The target was UPF0235 protein ENR92_05010 from a Deltaproteobacteria bacterium.

Target sequence: MARTFWVNVKPRARREAVVRRAQDEFLVTIHAPPADGEANRRLIELLAEFFHTAKSNIRILRGQKSRRKLIQVD

Starting nanobody (VHH), numbered sequentially along the chain: QVQLVESGGGLVQPGGSLRLSCAASRSISSFLVVGWYRQAPGKERESVASHMSGRPIRYADSVKGRFTISRDNAKNTVYLQMNSLKPEDTAVYYCTTIDFSSLEKSWGQGTQVTVSS

Modelled complex:
Amino acid sequence: MARTFWVNVKPRARREAVVRRAQDEFLVTIHAPPADGEANRRLIELLAEFFHTAKSNIRILRGQKSRRKLIQVD
Amino acid sequence: QVQLVESGGGLVQPGGSLRLSCAASRSISSFLVVGWYRQAPGKERESVASHMSGRPIRYADSVKGRFTISRDNAKNTVYLQMNSLKPEDTAVYYCTTIDFSSLEKSWGQGTQVTVSS
């Protein structure tokens, strides 16, 4: 069964982290700049590592070009 | 808060076997993910095995064919069967879970596995 949650992305961060803020909300800090697809690619990598699962199980449902994104893990 | 308690670690000769257990404080059917990480001294923590509900089990390439993750829902226990152990498998092994409802990630205290002559 799929699980969805919100992520706020902070690009150009000194430290990368996945931090749970609430039941359905995370803060993810990434080194990568916000441009292009690089930040999204790194976001998926960090979330897959956090959820201990494959990158293919992580999808951005909404907010492809926004720092606030709706994510599905399944 | 889920409590996870690992056991089954110890000292074993190369080629030997161990079975690690991870007892959970509640039903393991409520977890989105169960898995095992390991960390050797001076190295970064690495994934060993994981099982997301409804998806294929995943193993690190270095342990495929030698390690098997499994679970017993009646006992609320996750296992890691470790066969053909090598010195490079020496590490502290951690059970991990992700709760389906809260998405909280939990870790056990770790159990030491030492593979040495």

All structures and outcomes below were computed from models of the interface, and none was measured.

## Step 1: I98L, K105L

When I98L and K105L were introduced, predicted binding became far looser. In the binder's CDR3, I98 had rested against target F50 and F51, while K105 lay on F50 and hydrogen-bonded to its backbone. A leucine side chain cannot make that bond, but the variant had no reliable placement and neither replacement could be singled out. The starting design remained the template.

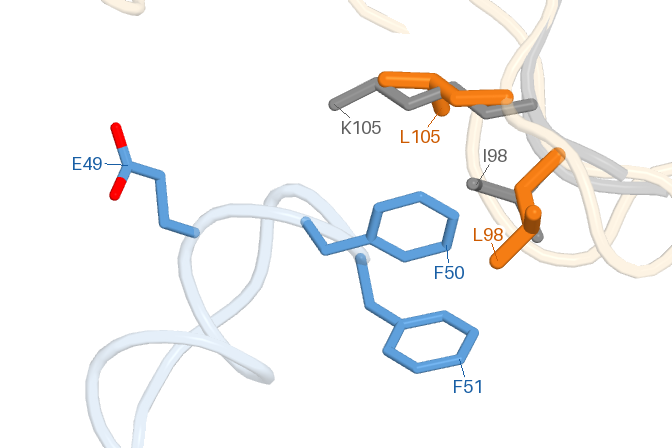
Binder K105L and I98L laid onto the template's pose near target E49, F50 and F51, with old side chains gray, new ones orange and target residues blue. Each close-up shows one of several predicted models, with close polar atoms joined by dashes; the text counts only contacts that most of the models share.

## Step 2: S50L, T96S

The binder carrying S50L and T96S was predicted to fall far short of the template. Its S50 (CDR2) and T96 (CDR3) had both hydrogen-bonded to target H52, and no convincing complex emerged without them. Leucine may have crowded this polar site, though its effect was not isolated.

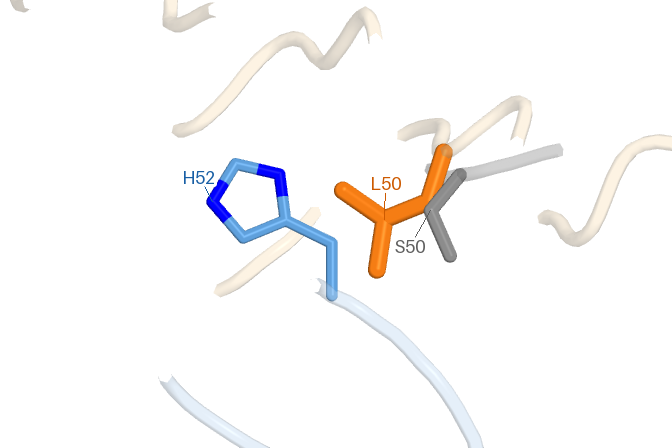
Binder S50L beside target H52.

## Step 3: S50N

Given S50N alone, expected binding was greatly diminished. Binder N50 still touched target H52 but lost the bond to its backbone. Binder S47 and T96 also lost their bonds to H52, and framework Y37 switched its bond from the backbone of target E49 to H52. Even a modestly larger polar side chain apparently upset the network around this histidine.

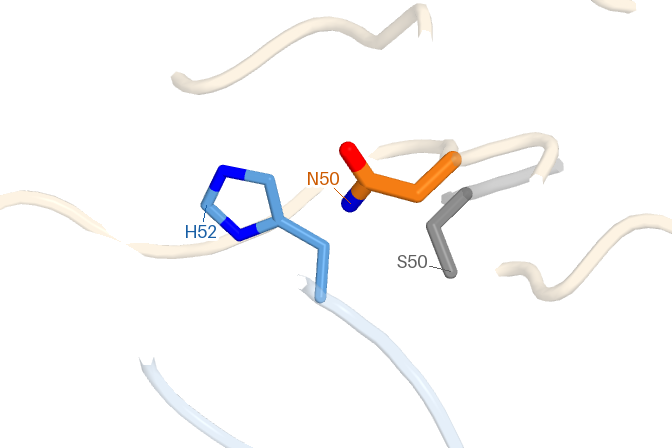
Binder S50N beside target H52.

## Step 4: L103M

For variant L103M, predicted affinity was far lower than the template's. L103 in the binder's CDR3 had nestled among target R3, F5, F26 and F51, whereas the methionine variant could not be placed with confidence. This largely aromatic pocket probably suited compact, branched leucine better than a longer, more flexible chain.

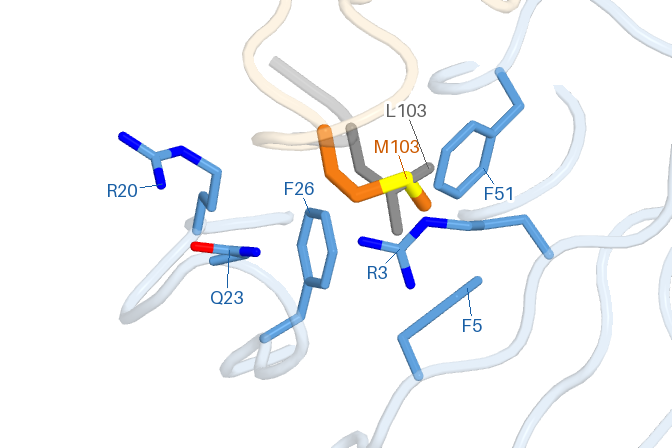
Binder L103M among target R3, F5, R20, Q23, F26 and F51.

## Step 5: V33T, S101A

V33T with S101A yielded a binder predicted to grip the target more firmly. In CDR1, V33 had only grazed target F51 and H52. Threonine, similar in shape but bearing a hydroxyl, bonded to the F51 backbone and settled against H52, while binder L32 gained contact with target V73. In CDR3, A101 kept the main-chain bond to target R3. The new hydrogen bond was a plausible cause, though not tested separately. Both replacements entered the template.

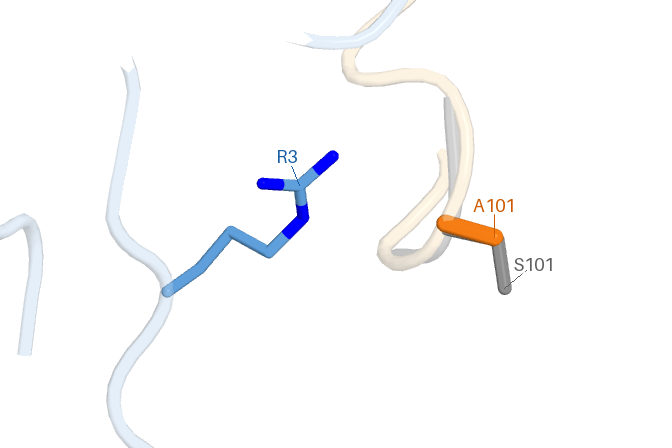
Binder S101A beside target R3.

## Step 6: A101I, L103H

Once A101I and L103H were considered, binding was expected to drop sharply, and no dependable pose was found. Histidine brought polar atoms to the position that had filled the target's phenylalanine pocket, and isoleucine added bulk beside the main-chain bond to target R3. Either could have been responsible.

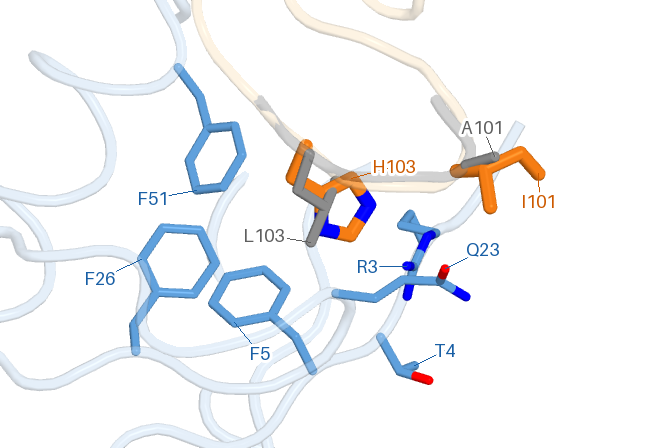
Binder L103H and A101I laid onto the template's pose near target R3, T4, F5, Q23, F26 and F51.

## Step 7: S50R

Introducing S50R gave far looser predicted binding, with no trustworthy arrangement of the two chains. Binder S50 had sat against target H52 and bonded to its backbone. Arginine, like leucine and asparagine before it, was larger than serine, which suggested that room there was limited.

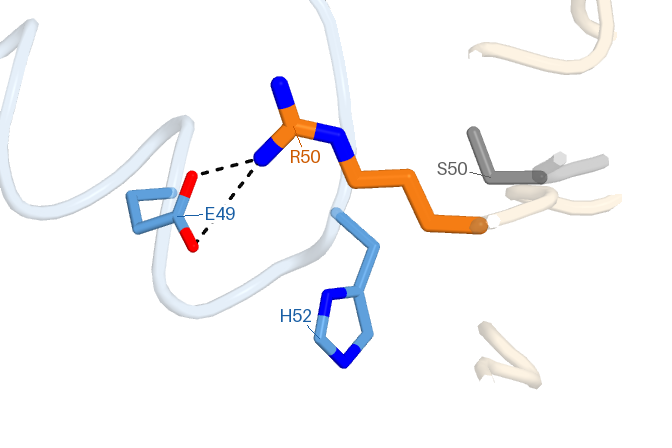
Binder S50R near target E49 and H52.

## Step 8: R55G, A101S, S102T, K105R

Carrying R55G, A101S, S102T and K105R, the binder was predicted to underperform the template by a wide margin. Glycine removed a CDR2 side chain that had touched target N57 and formed a salt bridge with target D74. The milder CDR3 replacements fell at positions bonded to target R3, R20 and F50. The salt bridge may have mattered, but the variant's placement was too uncertain to tell.

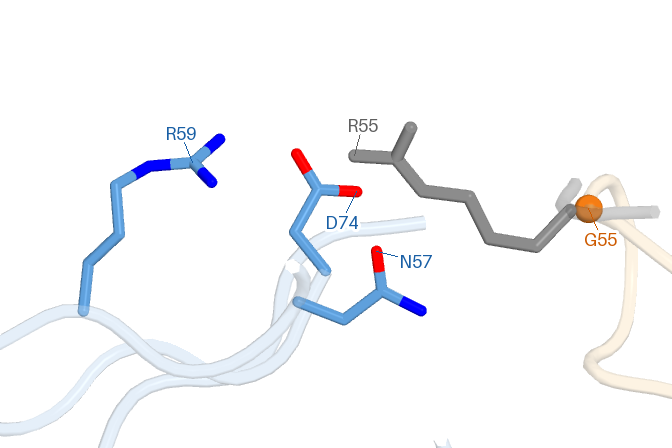
Binder R55G laid onto the template's pose near target N57, R59 and D74.

## Step 9: M52F, R55S, F100L, K105R

Given M52F, R55S, F100L and K105R, modelled binding was much weaker, and the complex was poorly defined. Binder M52 had lain against target T53, N57, V73 and D74, where a rigid ring might not have fitted. Serine could not keep the salt bridge to target D74, and leucine offered less surface to target M1, A2 and R3. These effects were inseparable from that of K105R beside target F50.

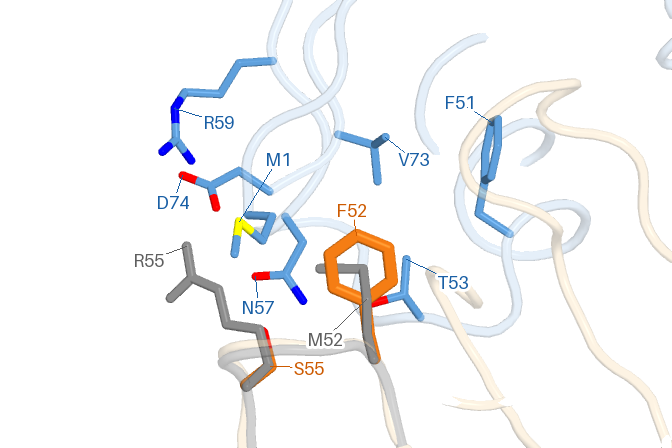
Binder M52F and R55S laid onto the template's pose near target M1, F51, T53, N57, R59, V73 and D74.

## Step 10: T33N, I98H

The T33N and I98H variant had far lower computed affinity and no reliable pose. Asparagine may have missed the bond that binder T33 made to the backbone of target F51, and histidine was perhaps too polar to replace I98 against target F50 and F51.

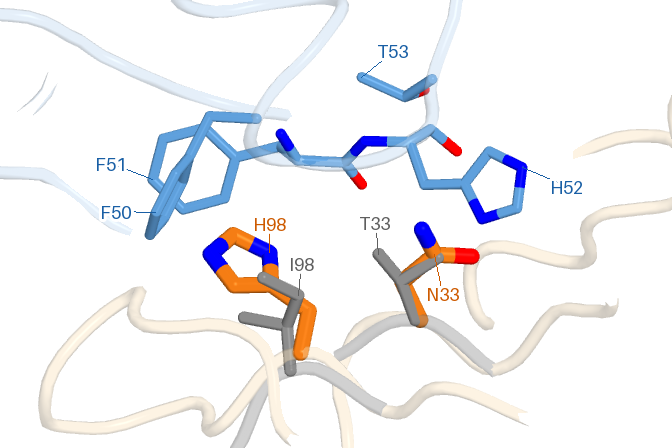
Binder I98H and T33N laid onto the template's pose near target F50, F51, H52 and T53.

## Step 11: G35N, I98V, A101Y, S102N

Together, G35N, I98V, A101Y and S102N yielded a much less firm predicted grip. G35 in the binder's CDR1 had just brushed target H52, so a side chain there might have intruded. The other positions had contacted target F50, F51, R3 and R20. Without a credible model of the variant complex, the cause stayed open.

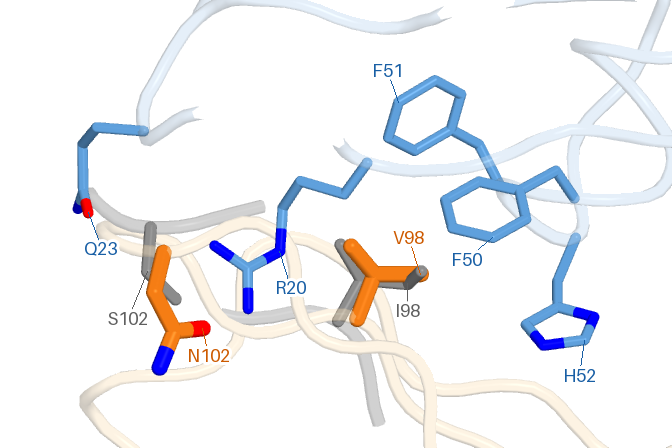
Binder I98V and S102N near target R20, Q23, F50, F51 and H52.

## Step 12: G35Q, R55A, E104Q, K105V

Once G35Q, R55A, E104Q and K105V were made, binding was expected to decrease steeply, and the binder found no definite position. The set added bulk near target H52, removed the side chains bonded to target D74 and F50, and neutralized a glutamate beside target R20. Any of these could have contributed.

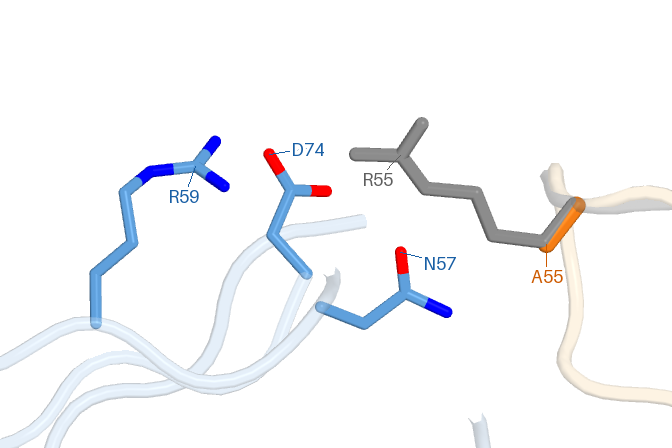
Binder R55A laid onto the template's pose near target N57, R59 and D74.

## Step 13: S102T

When S102T was introduced alone, predicted binding held about steady. Binder T102 bonded to target R20 through its main chain, as serine had, so the extra methyl group seemed to be tolerated. The template kept S102.

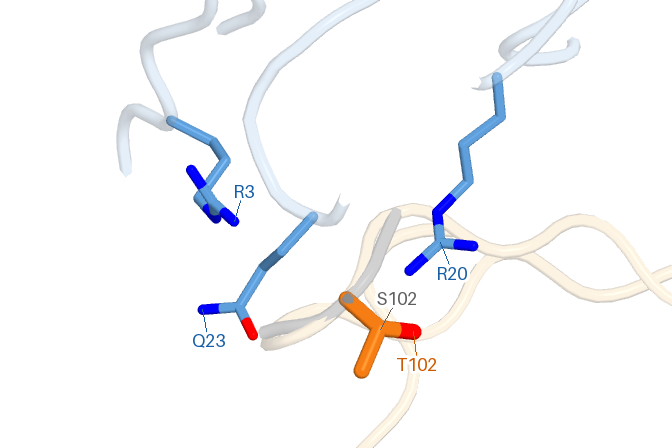
Binder S102T near target R3, R20 and Q23.

## Step 14: S102Y

The binder bearing S102Y was predicted to bind far worse than the template and could not be reliably positioned. Although the bond from binder S102 to target R20 had used the main chain, the side chain still mattered. A site that accepted threonine was probably too cramped for an aromatic ring.

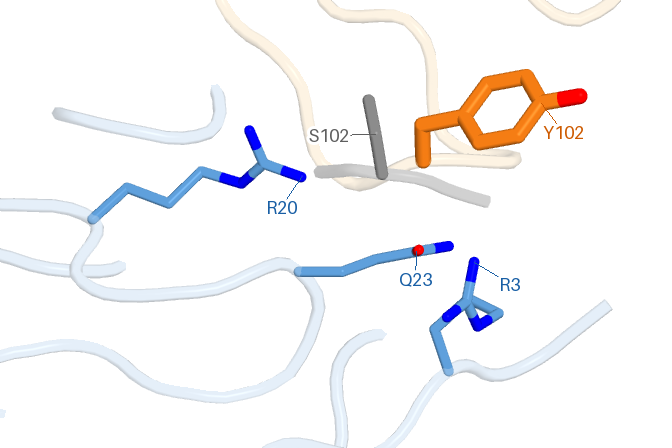
Binder S102Y near target R3, R20 and Q23.

## Step 15: I98V

Given I98V alone, expected binding improved. Binder V98, one carbon smaller, stayed against target F51 but no longer leaned on target F50. That lost contact did not explain the gain, although a smaller side chain may have let CDR3 settle more easily. The result suggested that the loss in step 11 involved the accompanying replacements. V98 joined the template.

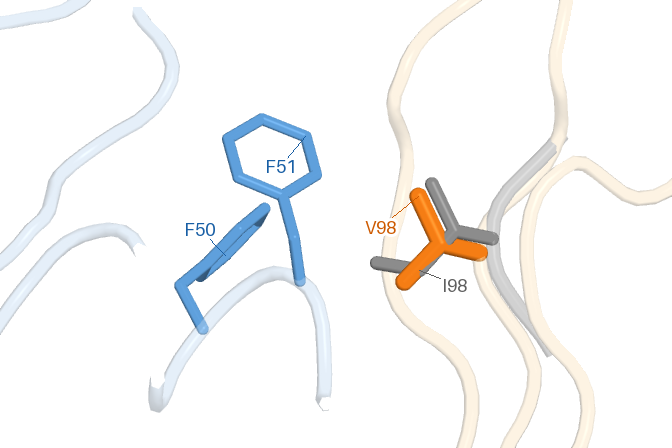
Binder I98V beside target F50 and F51.

## Step 16: M52L, S53R, T96D, S102T

For the variant combining M52L, S53R, T96D and S102T, predicted affinity was higher. In CDR2, L52 kept contact with target N57, V73 and D74 but left T53, and R53 grazed target M1 where serine had made no lasting contact. In CDR3, D96 kept a hydrogen bond to target H52 and also pressed against it, while T102 retained the bond to target R20.

Elsewhere, binder L32 reached target R3, binder S47 gained packing against target H52, and binder T33 shifted its packing from H52 to target F51. Binder S50 lost its bond to the H52 backbone, and binder R55 left target N57. A carboxylate is a good partner for histidine, so D96 may have helped, but no replacement could take sole credit. All four entered the template.

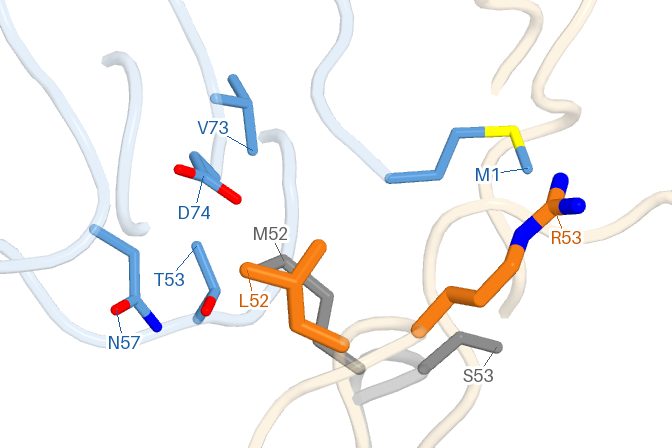
Binder M52L and S53R near target M1, T53, N57, V73 and D74.

## Step 17: R58Y, V98I, F100L, A101I

R58Y, V98I, F100L and A101I yielded a binder predicted to hold the target far less firmly. Y58 in CDR2 lost arginine's contact with target A54, and L100 lost phenylalanine's packing against target M1 and R3, although binder positions 100 and 101 kept their main-chain bonds to R3. I98 touched target F50 again, undoing step 15. These changes apparently outweighed new bonds from binder S50 and R53 to the target backbone.

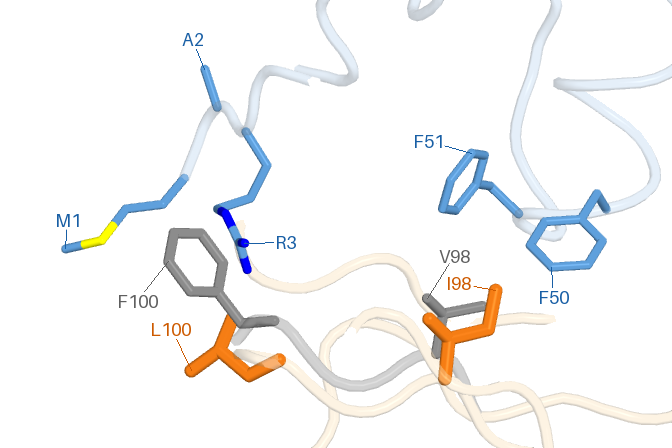
Binder F100L and V98I near target M1, A2, R3, F50 and F51.

## Step 18: A101D, L103K

Once A101D and L103K were considered, binding was expected to fall far below the template's. Binder K103 formed a salt bridge with target D24 and still touched F26, but gave up target R3, F5 and F51. Binder D101 moved its main-chain bond from target R3 to Q23, and binder F100 also lost its bond to R3. The new charges seemed to have drawn CDR3 out of its hydrophobic seat.

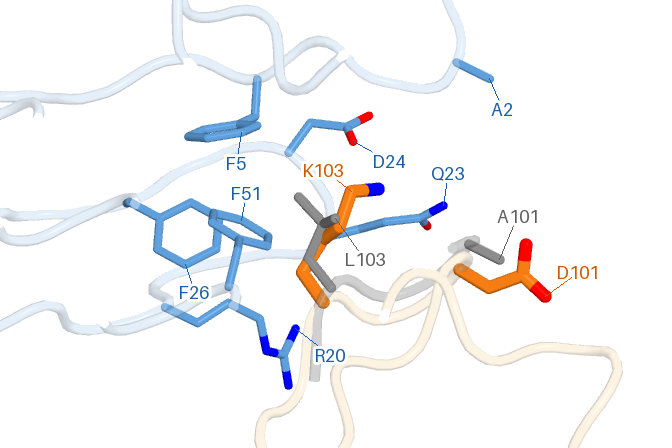
Binder L103K and A101D near target A2, F5, R20, Q23, D24, F26 and F51.

## Final design

The best design was the template from step 16, predicted to bind far better than the starting nanobody. It carried V33T, M52L, S53R, T96D, I98V, S101A and S102T.

Final sequence: QVQLVESGGGLVQPGGSLRLSCAASRSISSFLTVGWYRQAPGKERESVASHLRGRPIRYADSVKGRFTISRDNAKNTVYLQMNSLKPEDTAVYYCDTVDFATLEKSWGQGTQVTVSS

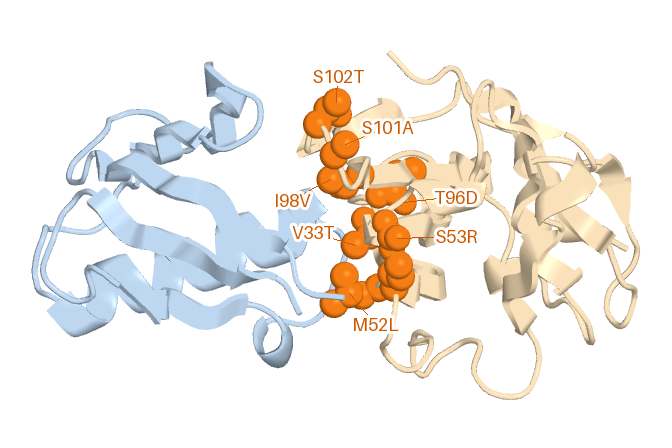
The whole final complex, with the target pale blue, the binder pale orange and side chains that differ from the start as orange spheres.

## What the target wanted

The predictions favored a hydrophobic CDR3 face, with binder L103 among target R3, F5, F26 and F51, a small V98 against target F51, and F100 over target M1 and R3. Binder positions 100 to 102 held target R3 and R20 through main-chain bonds, with alanine at 101 and serine or threonine at 102. Alongside them, binder E104 formed a salt bridge with target R20, and K105 bonded to the backbone of target F50.

Around target H52, the favored binder had small polar residues, S47, S50 and D96, flanked by Y37 and by T33, which bonded to the backbone of target F51. Its CDR2 set an aliphatic L52 against target N57, V73 and D74, with R55 by target D74 and R58 by target A54.

The clearest things to avoid were asparagine or arginine at binder position 50, tyrosine at 102 and even the conservative methionine at 103, each of which sharply lowered predicted binding by itself. Polar residues at 103, added bulk at 35 or 101, and replacements of R55, F100 or K105 also fared poorly, but only combinations tested them, so those warnings were less certain.